A tryptophan at the very end of the chain is the most distinctive residue of this site, which also takes in a helical surface and a positively charged loop. The target is an ORF6N domain-containing protein from Citrobacter, possibly just one domain of it.

Target: MSNHHVMGTATPKNSNTTHSIAGLPFICFRQQYLIATQDLAQSLKIEPVRIHQNFKRNEKRFKEHRHYFVVTGSELKFLSDQHNGFVSKHTSQMILWTISGALNIAKTVETDEAWLVYEQLSMHLVSELGGRW

The starting design is a 90-residue minibinder: SPNLSPEERAELEKDEREGKQEFVELALNGLSLMFKTFKKAGMTDEEYDALQKHLDSVREGHEAAKKDPSLLPKNVADLEKLIAEAKKHL

Modelled complex:
Amino acid sequence: MSNHHVMGTATPKNSNTTHSIAGLPFICFRQQYLIATQDLAQSLKIEPVRIHQNFKRNEKRFKEHRHYFVVTGSELKFLSDQHNGFVSKHTSQMILWTISGALNIAKTVETDEAWLVYEQLSMHLVSELGGRW
Amino acid sequence: SPNLSPEERAELEKDEREGKQEFVELALNGLSLMFKTFKKAGMTDEEYDALQKHLDSVREGHEAAKKDPSLLPKNVADLEKLIAEAKKHL
């Protein structure tokens, strides 16, 4: 089977496919389900700037590649070309959040809406695990 | 070089260990919520208490593994058993 925990649920060429996980719009990129800051913010009913603030305030609790990916250069252009409106016109880099990153962000928001997202995403994590990861 | 320095290898092992510990914590939180939905859906108090007791045991193993990383493989194996048990109720 795929090494590197690769799931073949989406191919590089199937870039318009979003996956609704716990009601959140994830994409498949870098062999993981990832969600952009603007979509996560919309799902949590907060402004994107609040996600950036909470990330910076708690930066030591976030690790690149475990909780988020920073996308720049050709990869950013690829995502922009494949997902209209996914990348703002003036963005030189973008953060994409993993499921665990989204969980950590939701935990920092402390609203009823964020708690519901945390609950559904946490239960999804368990129910989609089939044994060894 | 194809070989990691001792310092690079130690950092990689630390990161992997921390990631597994975080996974255990997230899964235990998800299981706790899942067991509450089972109870609301009609699971008996006896069945719920047994699952909760098993979850508490795995959570104790998680806390122990944070203090002694050599316990992490057993903790992960115990978590996987609990997940398999929980899935019988889905």

All structures and binding effects here are computed, not measured. Every mutation is on the binder, and each round builds on the parent, the best design so far.

Round 1 tries G19V, V76L and E80A. G19, on helix 1, grazes target R66, while V76 and E80, on helix 3, rest against target W133. Summary for the trio: a predicted setback. V19 packs on R66 and L76 keeps W133, but A80 hardly reaches it. Binder E22 gains a salt bridge to R66, yet D15 and E22 lose hydrogen bonds, so the valine may disturb the polar network.

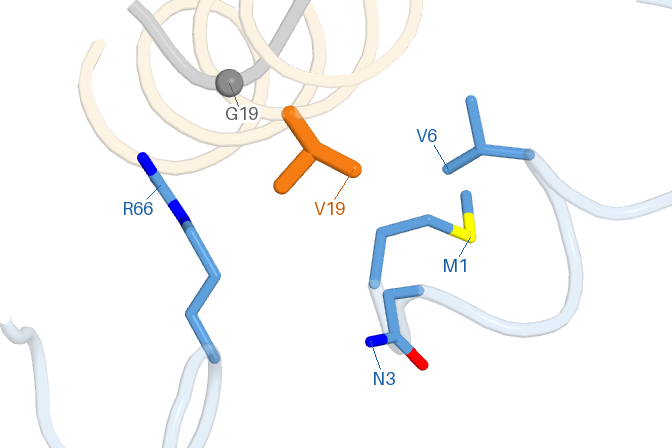
G19V near target R66, with the old side chain gray, the new one orange and target residues blue. Each close-up shows one of several predicted models, with close polar atoms joined by dashes; the text goes by what most predictions agree on, which may be fewer bonds.

Round 2 makes E18Y and K87Y, replacing a salt bridge to target K63 and a contact with target S127. Against the target, the pair makes for a worse predicted binder. Y18 only brushes target R66, Y87 meets target G130, and packing around W133 reshuffles. Losing the charge pair plausibly contributes.

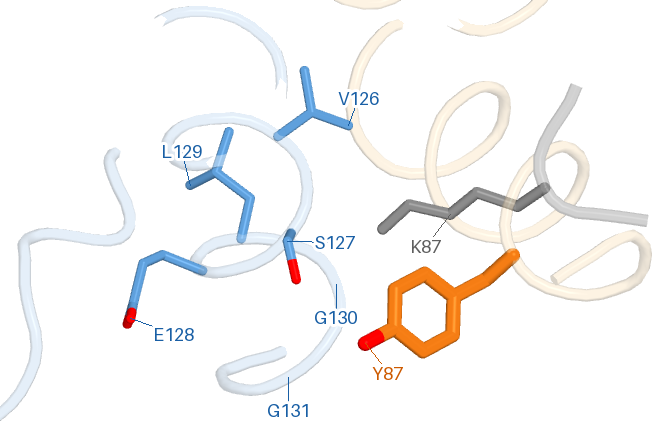
K87Y beside target residues V126 through G131.

Round 3 combines D15K and I83L. D15 pairs with target K63 and makes a backbone hydrogen bond with R66, while I83 sits on target V126 and L129. These leave the predicted hold far looser than the parent's. No reliable pose emerges; a lysine facing a basic loop is the natural suspect.

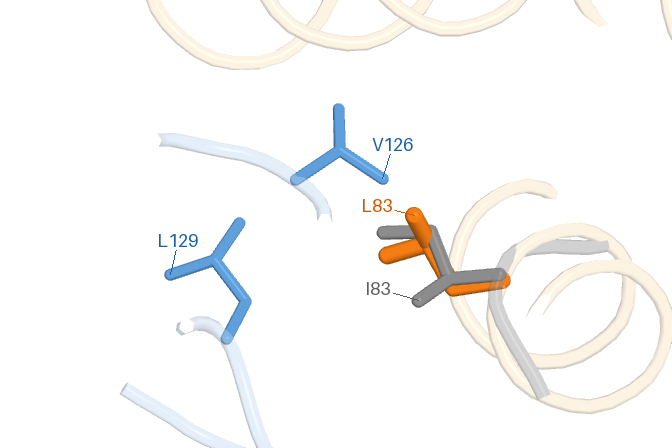
I83L overlaid on the parent's pose, near target V126 and L129.

Round 4 pairs K53A, on helix 2 without lasting target contact, with E80D, at the W133 contact. So here's the deal: predicted binding is about the same. D80 packs on the tryptophan and hydrogen-bonds to it, so a shorter acid apparently suffices. The parent stays.

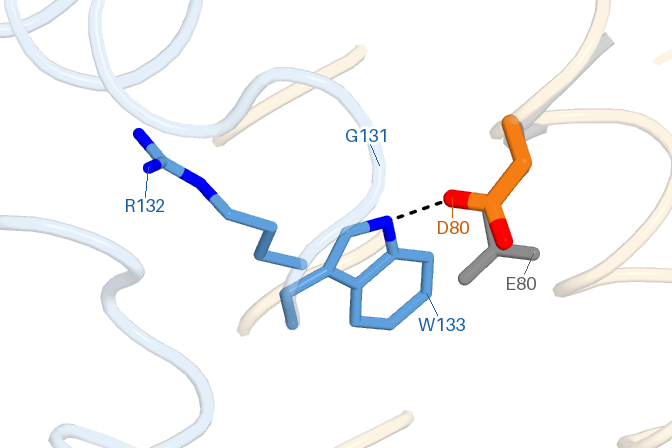
E80D beside target G131, R132 and W133.

Round 5 brings D15N, E18A and E22L. The first two acids pair with target K63, and E22 hydrogen-bonds to target H67 and N104. This variant is predicted to perform far worse than the parent. It has no dependable pose, probably because removing all three acids strips the basic loop of its partners.

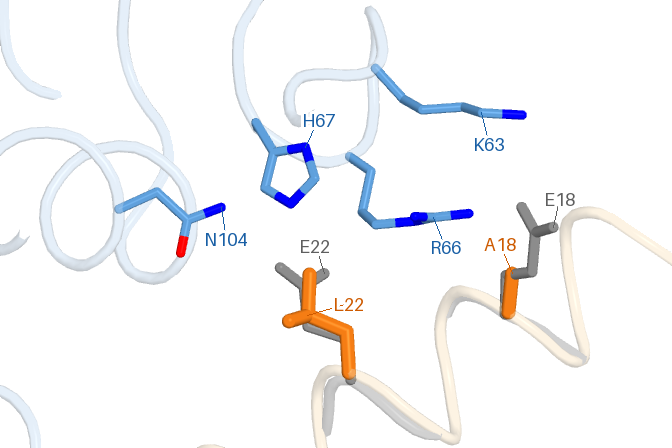
E22L and E18A overlaid on the parent's pose, near target K63, R66, H67 and N104.

Round 6 tests E18N, F23R and L31F, whose original residues touch target K63, L129 and W133, and V126, respectively. The predicted result is a setback. N18 loses the salt bridge, R23 keeps only W133, F31 stays on V126, and binder N29 loses its hydrogen bond to target Y118. Both charge pairing and greasy packing seem to suffer.

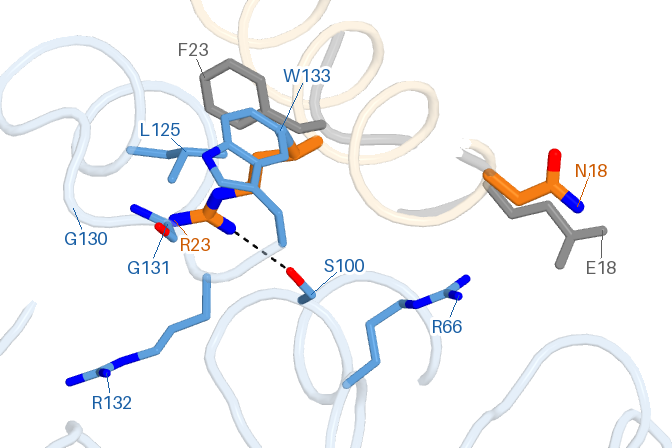
F23R and E18N, with target R66, L125 and W133.

Round 7 makes E16D, G19D and A86V. Only G19 is near a target partner, R66. Together they make for a weaker binder in the prediction. D19 forms a salt bridge with R66, but binder I83 and K87 slip off target V126 and S127. An attractive new charge pair may not repay packing lost elsewhere.

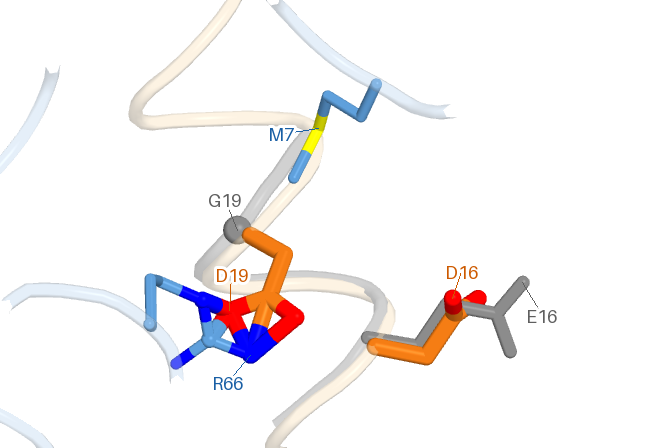
G19D and E16D, with target M7 and R66.

Round 8 tries G30I, E80K and I83L. G30 lies lightly against target S122, M123 and V126, E80 against W133, and I83 against V126 and L129. The modelled hold is far looser, with no trustworthy pose. Isoleucine may not fit where glycine lets the helices approach closely, though either accompanying mutation could also hurt.

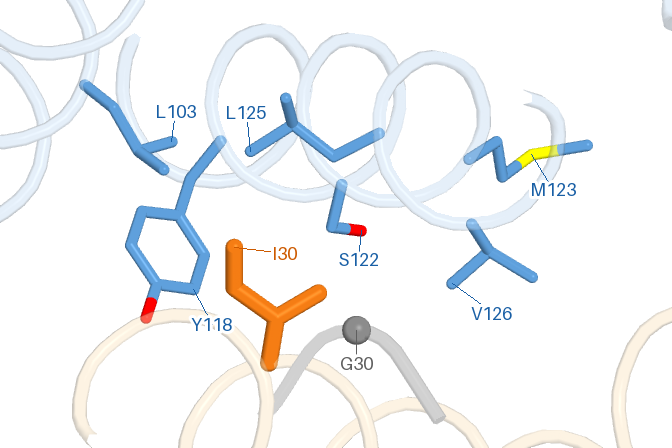
G30I facing target S122, M123 and V126.

Round 9 introduces L26F and T37R on helix 1. L26 packs on target S100, L103 and L125, while T37 just reaches target M123. Here's the deal: this variant is predicted to bind better, and it becomes the parent. F26 adds target Y118 to those contacts, and R37 lies on M123. Binder E22 gains a hydrogen bond to target S100 and E25 a salt bridge to target K107, though D15 loses its bridge to K63. The ring probably fills its hydrophobic patch more fully, but neither mutation is tested alone.

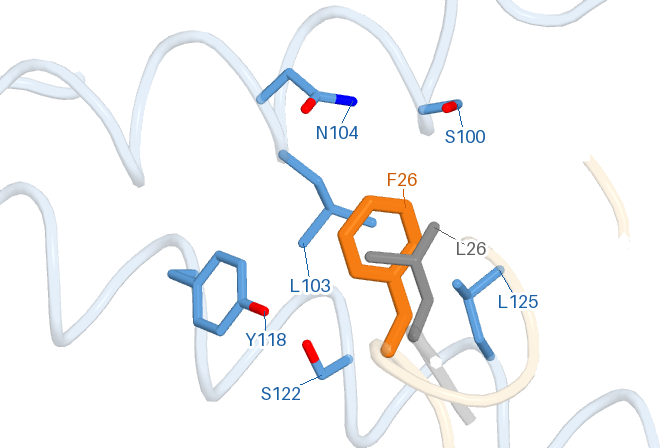
L26F among target S100, L103, Y118 and L125.

Round 10 pairs V76M with E80D. In this parent V76 has no stable contact, and E80 packs on and hydrogen-bonds to target W133. The variant is predicted to perform on par with the parent, which stays. M76 reaches W133, and D80 touches it and target G131 without the hydrogen bond. Extra packing here seems to buy little.

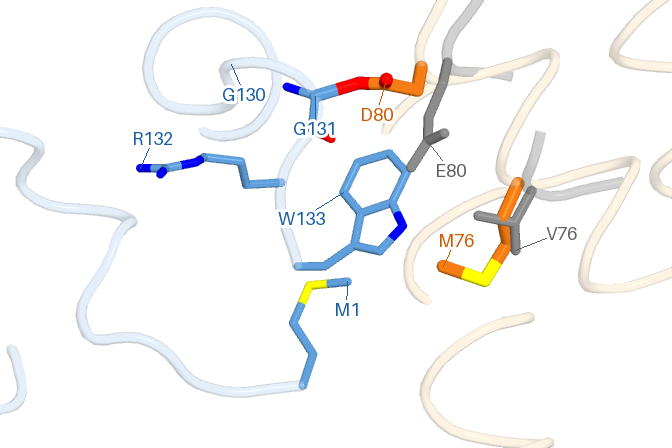
E80D and V76M near target G131 and W133.

Round 11 makes F26L, N29E and D45G. F26 and N29 both touch target Y118, N29 with a hydrogen bond, while D45 has no regular partner. In summary, a predicted setback. L26 loses Y118 and target L125. E29 keeps the hydrogen bond and pairs with target K107, but binder E25 loses that bridge and E22 its bond to S100. Thinner packing at 26 is a likely cost.

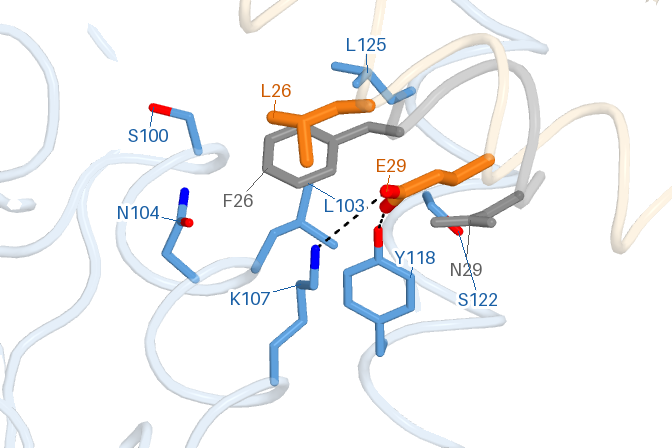
F26L and N29E, with target L103, K107, Y118 and L125.

Round 12 tests G30N, at the close approach to target S122, M123 and V126, and L33N, which replaces packing on target E119 and M123. They make for a far worse predicted binder. No convincing pose appears, perhaps because polar amides suit this snug, largely greasy stretch poorly.

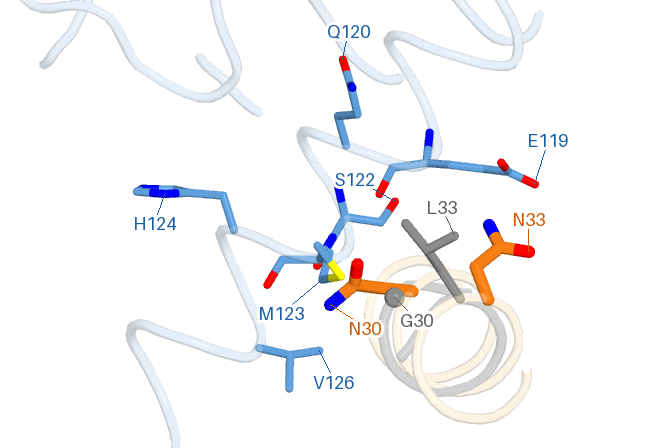
G30N and L33N overlaid on the parent's pose, near target E119, S122, M123 and V126.

Round 13 combines E22R and F23Y. E22 hydrogen-bonds to target H67, S100 and N104, and F23 packs on target L125 and W133. The predicted hold ends up far looser. The pose is unresolved, but arginine would plausibly break those bonds and repel nearby target R66.

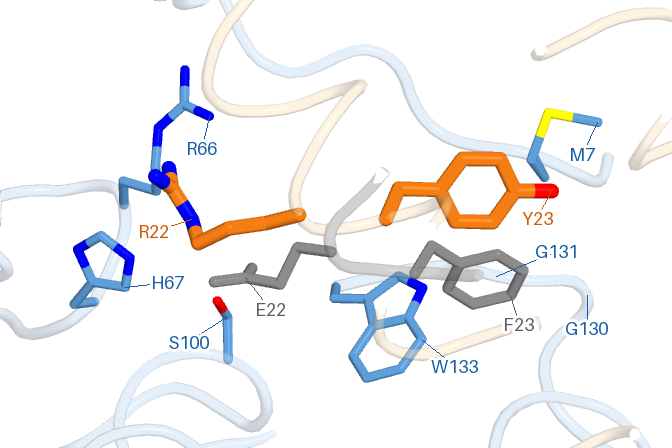
E22R and F23Y near target R66, H67, S100 and W133.

Round 14 brings F26L, N29Q and R37I, changing both residues on target Y118 and the arginine on target M123. So, the deal here: predicted binding is far worse. L26 loses target S100, as does binder E22. Q29 touches Y118 without hydrogen-bonding, and I37 stays on M123. These modest losses don't fully explain so large a drop.

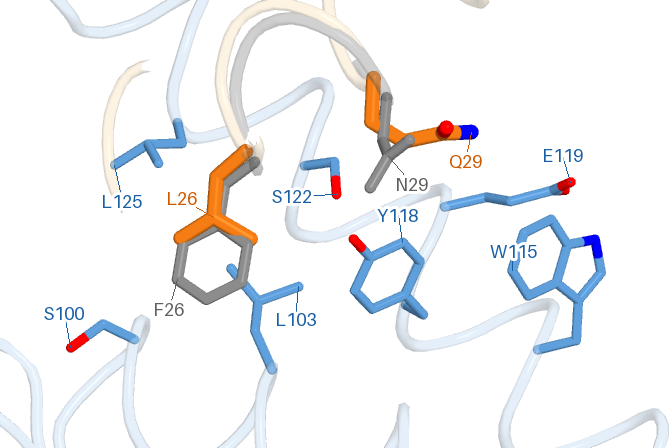
F26L and N29Q, with target S100, L103, Y118 and L125.

Round 15 tries L33F, H54Q and E80D. L33 rests on target E119 and M123, H54 has no consistent contact, and E80 holds W133. The variant is predicted to outperform the parent and replaces it. F33 extends to target W115 and Y118, Q54 stays out of contact, and D80 only skims target R132. Since E80D appeared in two neutral rounds, the broader aromatic packing is the likeliest explanation, though it isn't isolated.

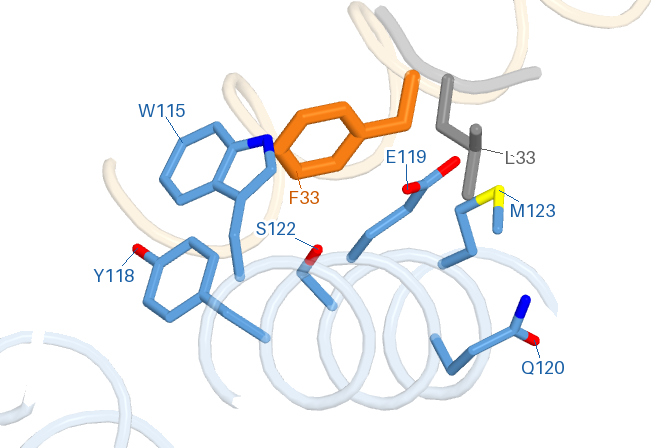
L33F against target W115, Y118, E119 and M123.

Round 16 pairs M34E, at a contact with target M123 and V126, with L79Y, which has no established partner. The summary is a large predicted setback. The pose shifts, E34 loses V126, Y79 scarcely touches V126 and L129, and binder E25 and K87 lose target K107 and S127. A charge on this hydrophobic surface is probably costly.

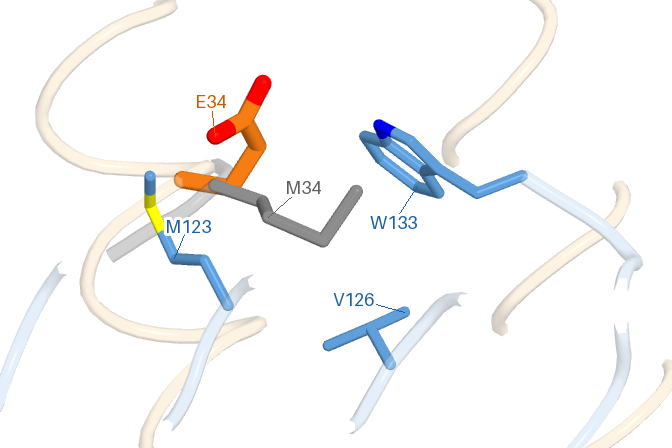
M34E near target M123 and V126.

Round 17 makes F23M, A27I and I83Y. F23 packs on target L129 and W133, A27 grazes target V126, and I83 rests on V126. The combination makes for a better predicted binder and is kept. The pose shifts: M23 covers target L125 and L129, I27 covers L125 and V126, and Y83 spans M123 and V126, while binder K87 lets go of S127. Together they appear to cover the hydrophobic helix face better.

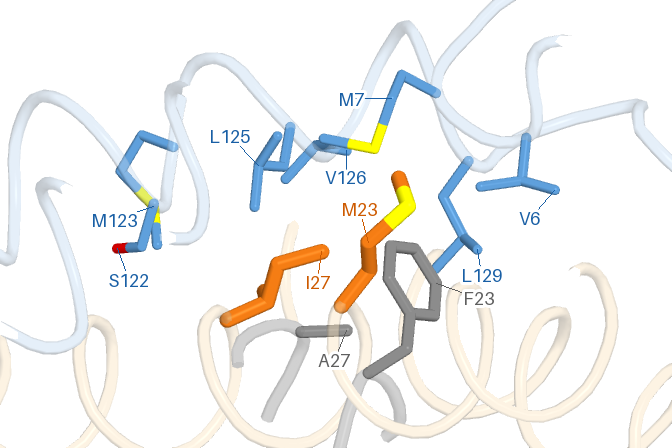
F23M and A27I against target L125, V126 and L129.

That design is the overall best, predicted to bind far better than the start, with a confidently modelled interface. It carries F23M, L26F, A27I, L33F, T37R, H54Q, E80D and I83Y.

Final sequence: SPNLSPEERAELEKDEREGKQEMVEFILNGLSFMFKRFKKAGMTDEEYDALQKQLDSVREGHEAAKKDPSLLPKNVADLDKLYAEAKKHL

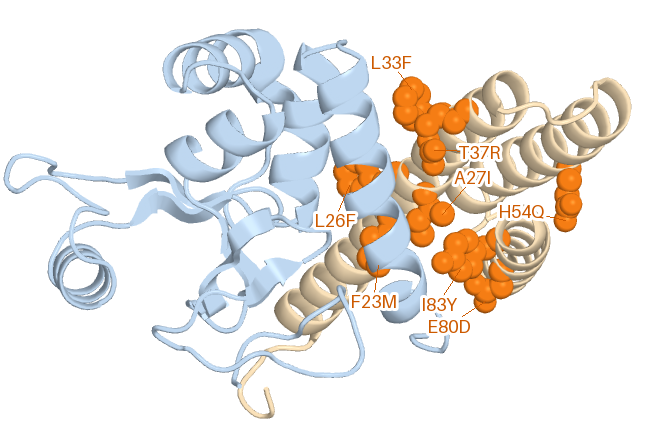
The final complex, target pale blue and binder pale orange, with mutated side chains as orange spheres.

The predictions favor a binder whose helix 1 is acidic at one end and hydrophobic further along. Keep D15, E18 and E22 facing target K63, R66 and H67. Use aromatics at 26, over target L103, Y118 and L125, and at 33, over target W115 and L116. Keep N29 for its hydrogen bond to Y118, and R37, which ends up paired with target E119. Cover target M123, L125, V126 and L129 with M23, I27, L31, M34 and helix 3's Y83. Extra packing on target W133 shows no clear predicted benefit.

The things to avoid are inferred from combined mutations: positive charge at binder 15 or 22, losing the acid at 18, replacing glycine at 19 or 30, shrinking F26, and polar or charged side chains at 33 or 34.